Substitutions in an antibody Fv against a cyclin-dependent kinases regulatory subunit

The target was the cyclin-dependent kinases regulatory subunit of Bicyclus anynana.

Target sequence: MASDITHSYTYEDNEYKYMHVSVSLSLRRKIPKDRLMTETEWRFLGVMLPAGWEHYMIHRPEPHILLFRCKKNK

Starting Fv, with the heavy chain (HC) and light chain (LC) each numbered sequentially: VH: EVKLVESGGGLVQPGGSLKLSCATSGFTFSSSHMYWVRQNSEKRLEWVAFISFDGELQFYADIVKGRFTISRDNAKNTLYLQMSRLKSEDTAMYYCTRGRSLYSASGPKVDAIDDWGQGTLVTVSA VL: DIQMTQTTSSLSASLGDRVTISCRASQDIYNNLNWYQQKPDGTVKLLIFYASNLHSGVPSRFSGSGSGTDYSLTISNLEQEDIATYFCQQDFQLPLTFGGGTKLEIL

Computed backbone of the complex, before any changes:
């Protein structure tokens, strides 16, 4: 239960910060297969990221790994 | 003009069932997350259920889990709440609410509950 | 569960006054805090989202502030239509939770 979600360290490029979030198999079954999640949806699944982060890409070989990014402010 | 109109409330005995409806207009229903929120006689607001814009995800408050089912018909622009095994604690005004992504002028885009209906009263009394 | 506390349940003030309504979360909610107005007829409207952002169409006399566990709604230059009950609500995590409300009356 408490280990349903694991956050990676943040890494970045010139425009974005990135984070990988791994989810348990039980939680994975709730995740939409064919679209990105809105902020509400991933927050309700238990992903704890600040405002401004987005689910930006589906990694189909490992769908239990959610890919998040946040635009760097200038 | 955004409209959310709840119906289906009434008086029911403990253990009974009701199905609430929320007819919507004035926005693209199939693009909005929807919620049910209730307010008891002590005026406390309590979130009840959530359904994603396409119906793929549903979440429930623990106190209603297994007894209530949220659903939507995007072709009819209607949100539903099927309530079963009703208890006196379920007595409340039930509000249909619409989720939106909101923009701050200088901050991030964030989601929040925006529009609320007028509510429909459910009374569970022996 | 994140408990939201509004310790003041009722507040009286005069037209033109400035009032502040407090809301405390039982843990950090990272500005995921919204304010709602419920008029006496039951109508509910969003005033402030993400702690401090004024919702479209809401008069500028409303403002939100705070961070961490402590948040406030300030209403400047009170008007008659501000008679309502004000609720804070967190959307950081499930279950979504509301404060107990602060009823504002204008003398």

Every structure and every effect on binding described here was computed, and none was measured in an experiment.

1. HC D111Y with LC N32R gave a poorer predicted binder than the starting design, which remained the template (the best design so far). HC D111 had packed against target T40, hydrogen-bonded to its side chain and backbone, and made a backbone hydrogen bond to target E39. The tyrosine only grazed T40. LC R32 gained a salt bridge to target E39 but sat near the like charge of target R43, and LC Q93 picked up target M48. The lost hydrogen bonds may have outweighed these gains, although the two substitutions were not separated.

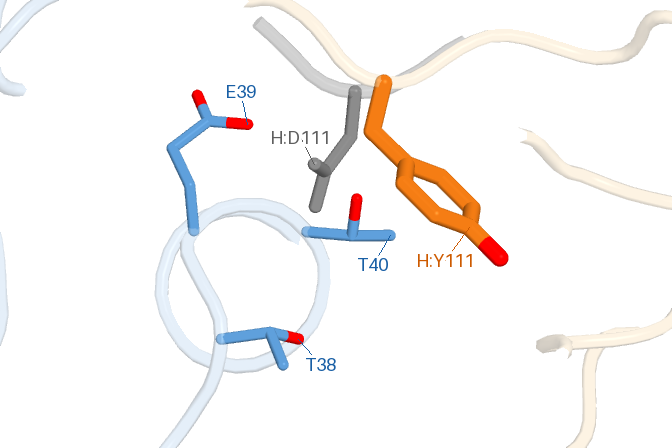
HC D111Y, with the old side chain in gray, the new one in orange, and target T38, E39 and T40 in blue. These views use one predicted model apiece and draw its polar contacts as dashes; the text goes by what most predictions agree on, which may be fewer bonds.

2. Combining HC L57I with HC D111S was predicted to diminish binding greatly. In the template, HC L57 lay against target K30, P32 and E41, while HC D111 held target T40. The mutant could not be placed reliably on the target, so there were no new contacts to interpret, and this pair alone could not show which substitution did the harm.

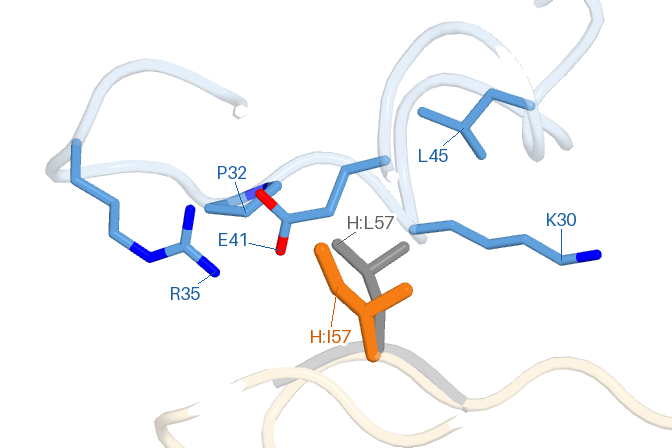
HC L57I, overlaid on the template's pose, with target K30, P32, R35, E41 and L45.

3. LC Y50W was predicted to be tolerated, with no real gain. Tyrosine and tryptophan both rested on target A51, and the larger ring found no additional partner. An alanine offers little surface to cover, which may be why extra aromatic area added nothing. The template kept its tyrosine.

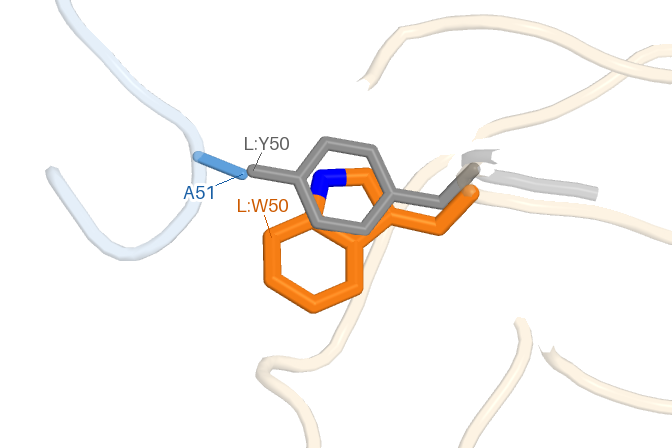
LC Y50W beside target A51.

4. With HC Q58E and HC P108I together, predicted affinity increased, and this mutant became the template. HC position 58 had no stable contact with the target as either glutamine or glutamate, and HC I108 packed against target A51 just as the proline had. The contacts therefore did not explain the gain. A better hydrophobic fit, a less constrained CDR-H3 or the added negative charge could have contributed, but neither substitution could be credited alone.

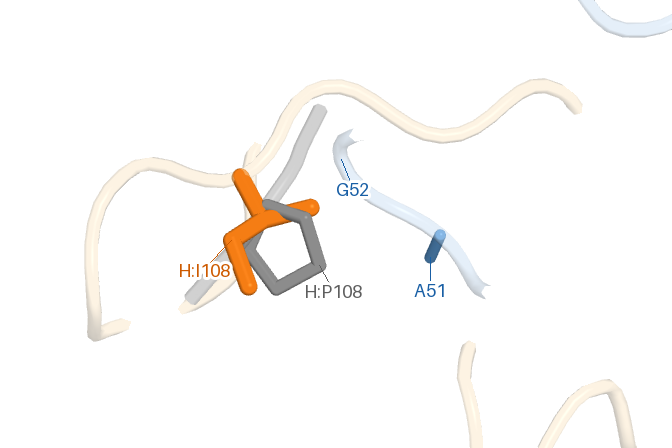
HC P108I with target A51 and G52.

5. LC Y50I left predicted affinity essentially unchanged and was not kept. Where the tyrosine had packed against target A51, the isoleucine hardly reached it. Since neither enlarging nor removing the ring mattered much, this CDR-L2 contact probably contributed little.

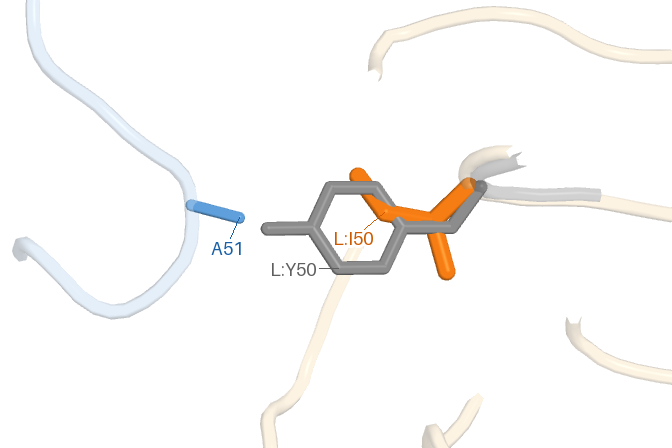
LC Y50I next to target A51.

6. The LC N32V mutant came out level with the template in the prediction. The asparagine had only brushed target E39 and R43, and the valine kept a marginal contact with R43. Elsewhere, HC L57 gained packing against target L45. Neither small side chain at LC position 32 seemed to engage the target enough to matter, and the asparagine stayed.

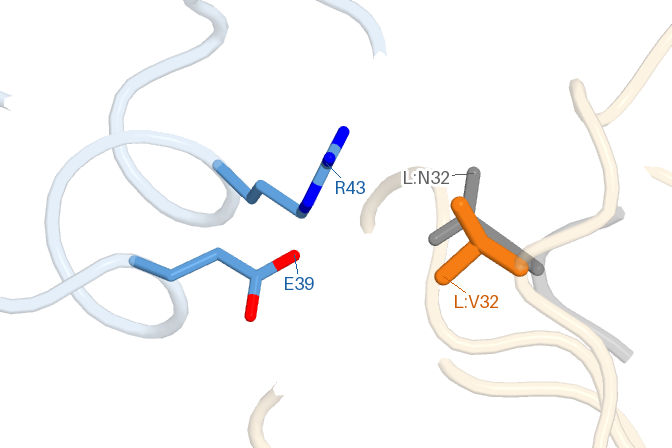
LC N32V with target E39 and R43.

7. Predicted affinity decreased with HC F59N. The phenylalanine had covered both F44 and L45, hydrophobic neighbours in a target helix, whereas the asparagine reached only F44. HC L57 also lost its contact with target P32. A small polar amide was presumably a poor replacement for a ring lying across this nonpolar patch.

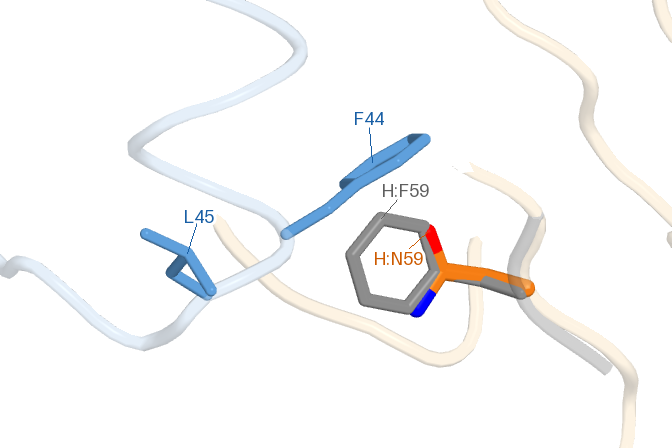
HC F59N alongside target F44 and L45.

8. On its own, HC D111S was predicted to be severely damaging. Serine preserved the backbone hydrogen bond to target E39 and a hydrogen bond to target T40, but lost both the packing against T40 and the bond to its backbone. Aspartate's branched carboxylate apparently gripped that residue in a way a short hydroxyl could not, and was worth having despite the nearby negative charge of target E39. This substitution could also have been enough to account for mutant 2.

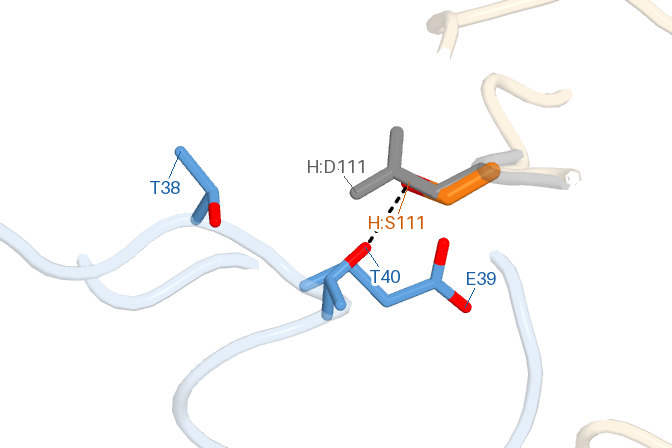
HC D111S with target T38, E39 and T40.

9. HC F50Y came out far behind in the prediction. The ring still lay against target T40 and F44, but HC H33 lost its hydrogen bond to target T38 and its packing against target E41. The only chemical difference was a hydroxyl, which suggested a closely fitted site where an added polar group was hard to accommodate without disturbing the neighbours.

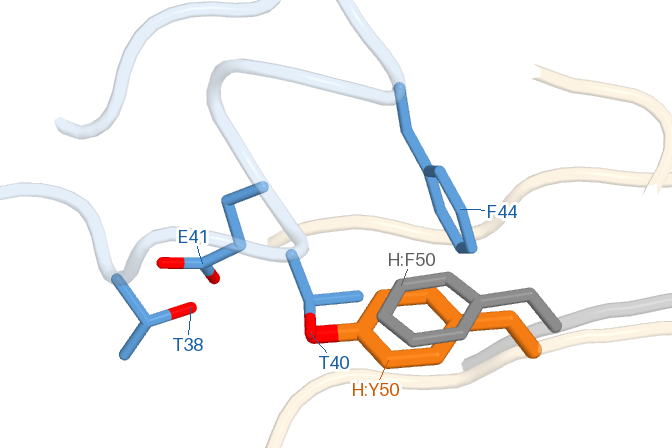
HC F50Y among target T38, T40, E41 and F44.

10. The mutant carrying HC Y35K and HC E56D was a much poorer predicted binder. HC K35 still touched target F44, as the tyrosine had. HC D56 skimmed target P32 and R35, where the glutamate had skimmed R35 alone. Replacing an aromatic ring with a charged side chain beside target F44 seemed the likelier cause, but the pairing left that unproven.

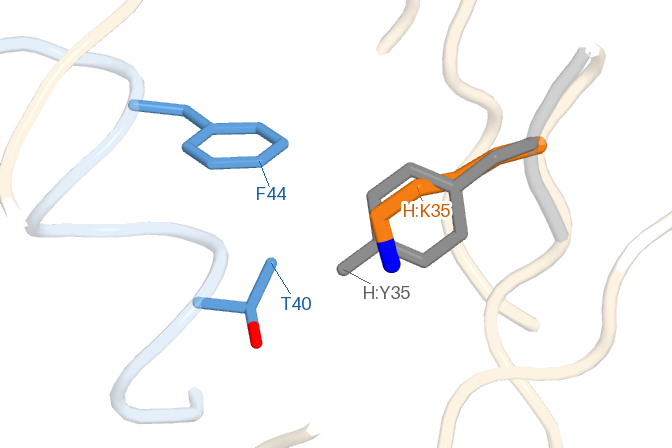
HC Y35K with target T40 and F44.

11. LC Q93I made no appreciable difference to predicted binding. The glutamine had been at the edge of contact with target M48, and the isoleucine packed against it. A hydrophobic side chain is a natural partner for methionine, yet the closer contact brought no evident benefit, and the template was unchanged.

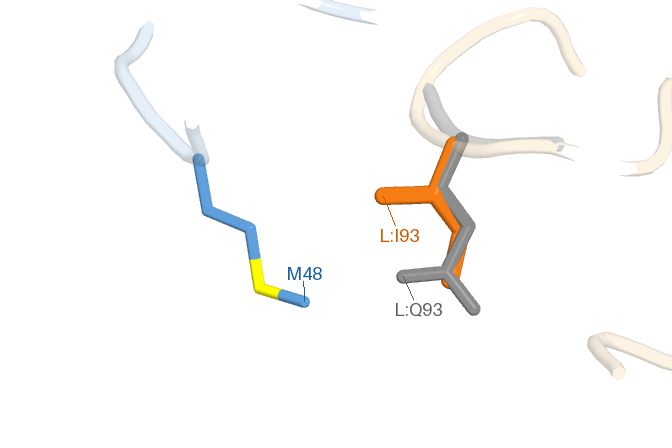
LC Q93I beside target M48.

12. Together, HC H33T and LC F92W were predicted to be neutral, and neither was carried forward. Threonine gave up the histidine's hydrogen bond to target T38 and its packing against T38, T40 and E41. The tryptophan extended the LC F92 contact from target M48 to R43 and L49 as well. HC F50 also gained target E41, and LC Q93 gained target M48. A loss may have cancelled a gain, or both substitutions may have mattered little.

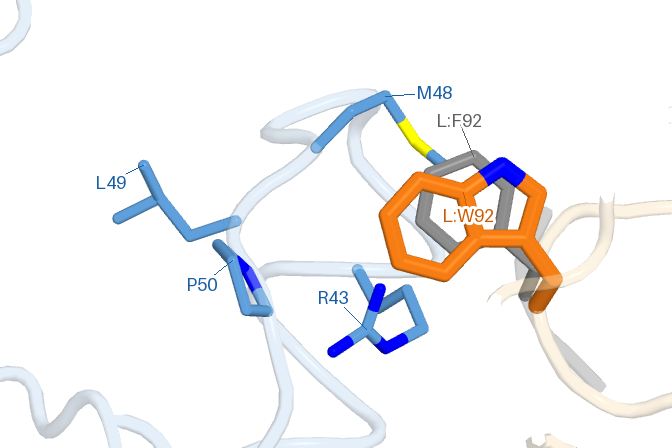
LC F92W with target R43, M48, L49 and P50.

13. Predicted affinity decreased sharply with HC Y35L. The tyrosine had packed against target F44, but the mutant yielded no trustworthy binding pose to compare with it. Leucine is nonpolar and uncharged, so the result suggested that hydrophobicity alone was insufficient here, and that the tyrosine's reach or flat ring mattered.

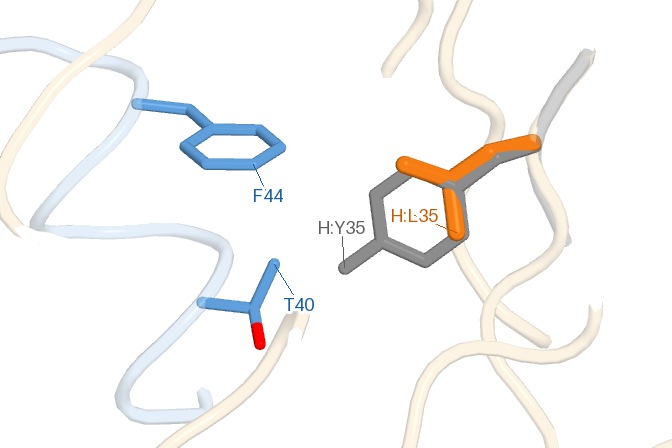
HC Y35L, superimposed on the template's pose, with target T40 and F44.

14. HC F53W was about as good a predicted binder as the template, which kept its phenylalanine. Both rings packed against target R35. Aromatic faces commonly lie along arginine side chains, and the smaller ring apparently already supplied what this contact could use.

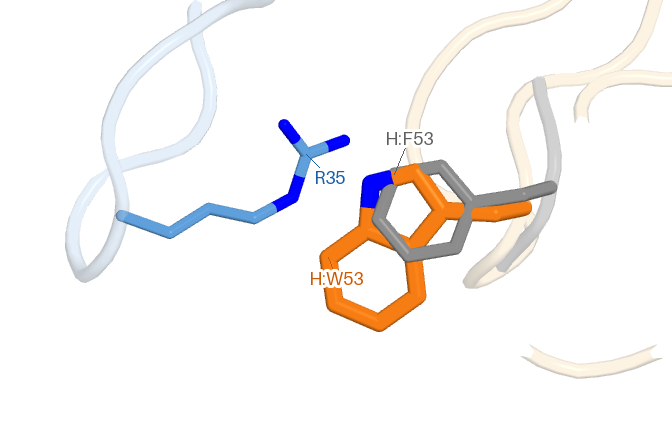
HC F53W next to target R35.

15. HC E56F was predicted to boost binding and was carried into the template. The glutamate had made only glancing contact with target R35, whereas the phenylalanine settled against target K30, I31 and P32. HC L57 lost target P32 and HC F59 lost target L45. The ring probably more than repaid those losses by covering nonpolar surface, which proline, isoleucine and the aliphatic part of lysine can all offer.

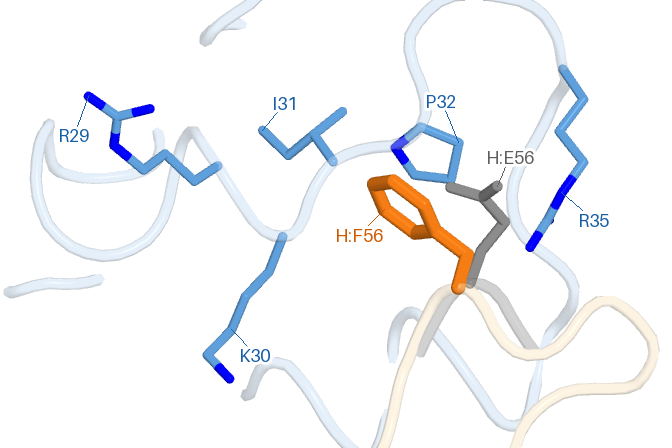
HC E56F with target R29, K30, I31, P32 and R35.

16. HC F50Q produced a far poorer predicted binder. The phenylalanine had sat against target T40 and F44, and no dependable pose emerged for the mutant. As with tyrosine at this position, a more polar replacement fared badly, consistent with a site suited to a plain nonpolar ring.

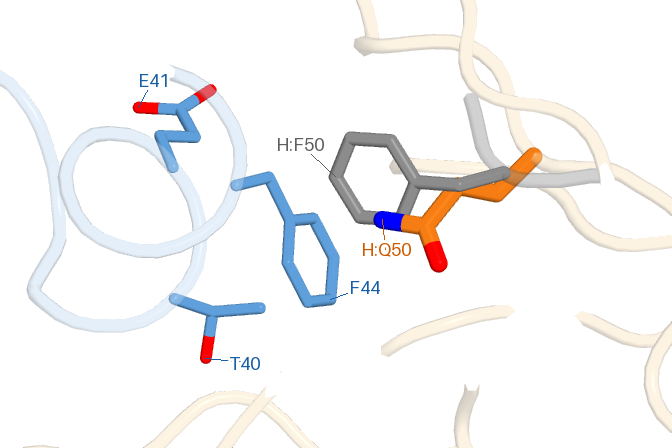
HC F50Q with target T40, E41 and F44.

17. HC Y35D was predicted to be highly damaging. The tyrosine's packing against target F44 disappeared, the aspartate made no lasting contact in its place, and the Fv shifted on the target. A short charged side chain probably could neither fill the space nor complement the phenyl ring, in keeping with the other mutants that lacked this tyrosine.

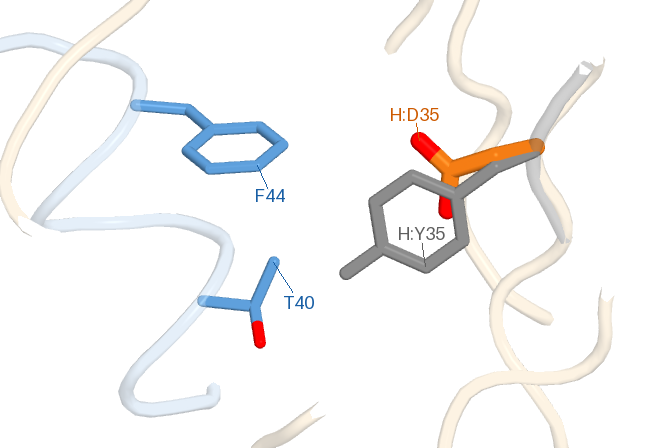
HC Y35D shown with target T40 and F44.

18. LC L94G came out ahead in the prediction and became the template. The leucine had packed against target F44, while the glycine only brushed target R43 and F44. The new contacts appeared on the other chain: framework residue HC W47 met target F44, HC F50 reached target E41, and HC F59 reached target K30. Removing the side chain may have let the target settle closer to the HC, or glycine may have allowed CDR-L3 to relax.

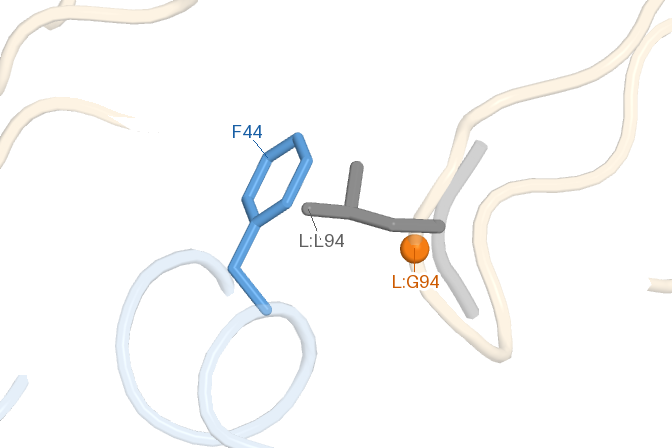
LC L94G beside target F44.

The best design overall was mutant 18, which carried HC E56F, HC Q58E, HC P108I and LC L94G and was a far better predicted binder than the starting Fv.

Final sequence: VH: EVKLVESGGGLVQPGGSLKLSCATSGFTFSSSHMYWVRQNSEKRLEWVAFISFDGFLEFYADIVKGRFTISRDNAKNTLYLQMSRLKSEDTAMYYCTRGRSLYSASGIKVDAIDDWGQGTLVTVSA VL: DIQMTQTTSSLSASLGDRVTISCRASQDIYNNLNWYQQKPDGTVKLLIFYASNLHSGVPSRFSGSGSGTDYSLTISNLEQEDIATYFCQQDFQGPLTFGGGTKLEIL

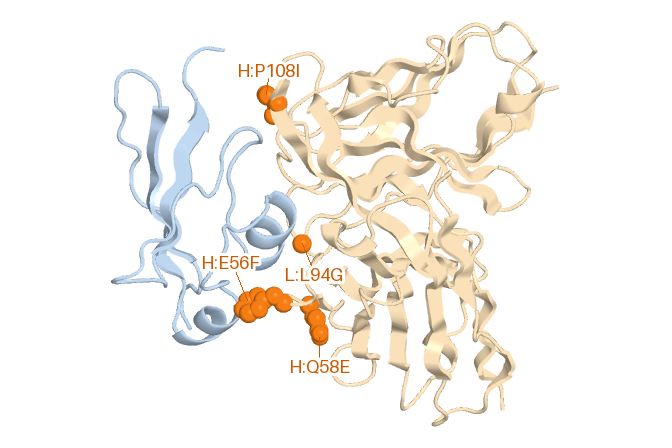
The whole final complex, with the target in pale blue, the binder in pale orange and the side chains that differ from the start as orange spheres.

Against this target, the predictions favored an aromatic cluster around the helix bearing target T40, F44 and L45. That meant tyrosine at HC 35 and phenylalanine at HC 50 and HC 59, with HC W47 and LC L96 also meeting target F44 in the final model. Beside the cluster, they favored aspartate at HC 111, hydrogen-bonded to both the side chain and the backbone of target T40.

Predicted gains came from around this core: a phenylalanine at HC 56 to cover target K30 through P32, a glycine at LC 94 that apparently made room for HC packing, and the unseparated pair of HC E58 and HC I108. There was latitude at LC 32, LC 50, LC 93 and HC 53, where the single hydrophobic or aromatic replacements tried changed little.

The changes to avoid, on these predictions, were charged or aliphatic residues at HC 35, added polarity at HC 50 (even one hydroxyl), a small polar residue at HC 59, and giving up the HC D111 carboxylate, even though it sat close to the like charge of target E39.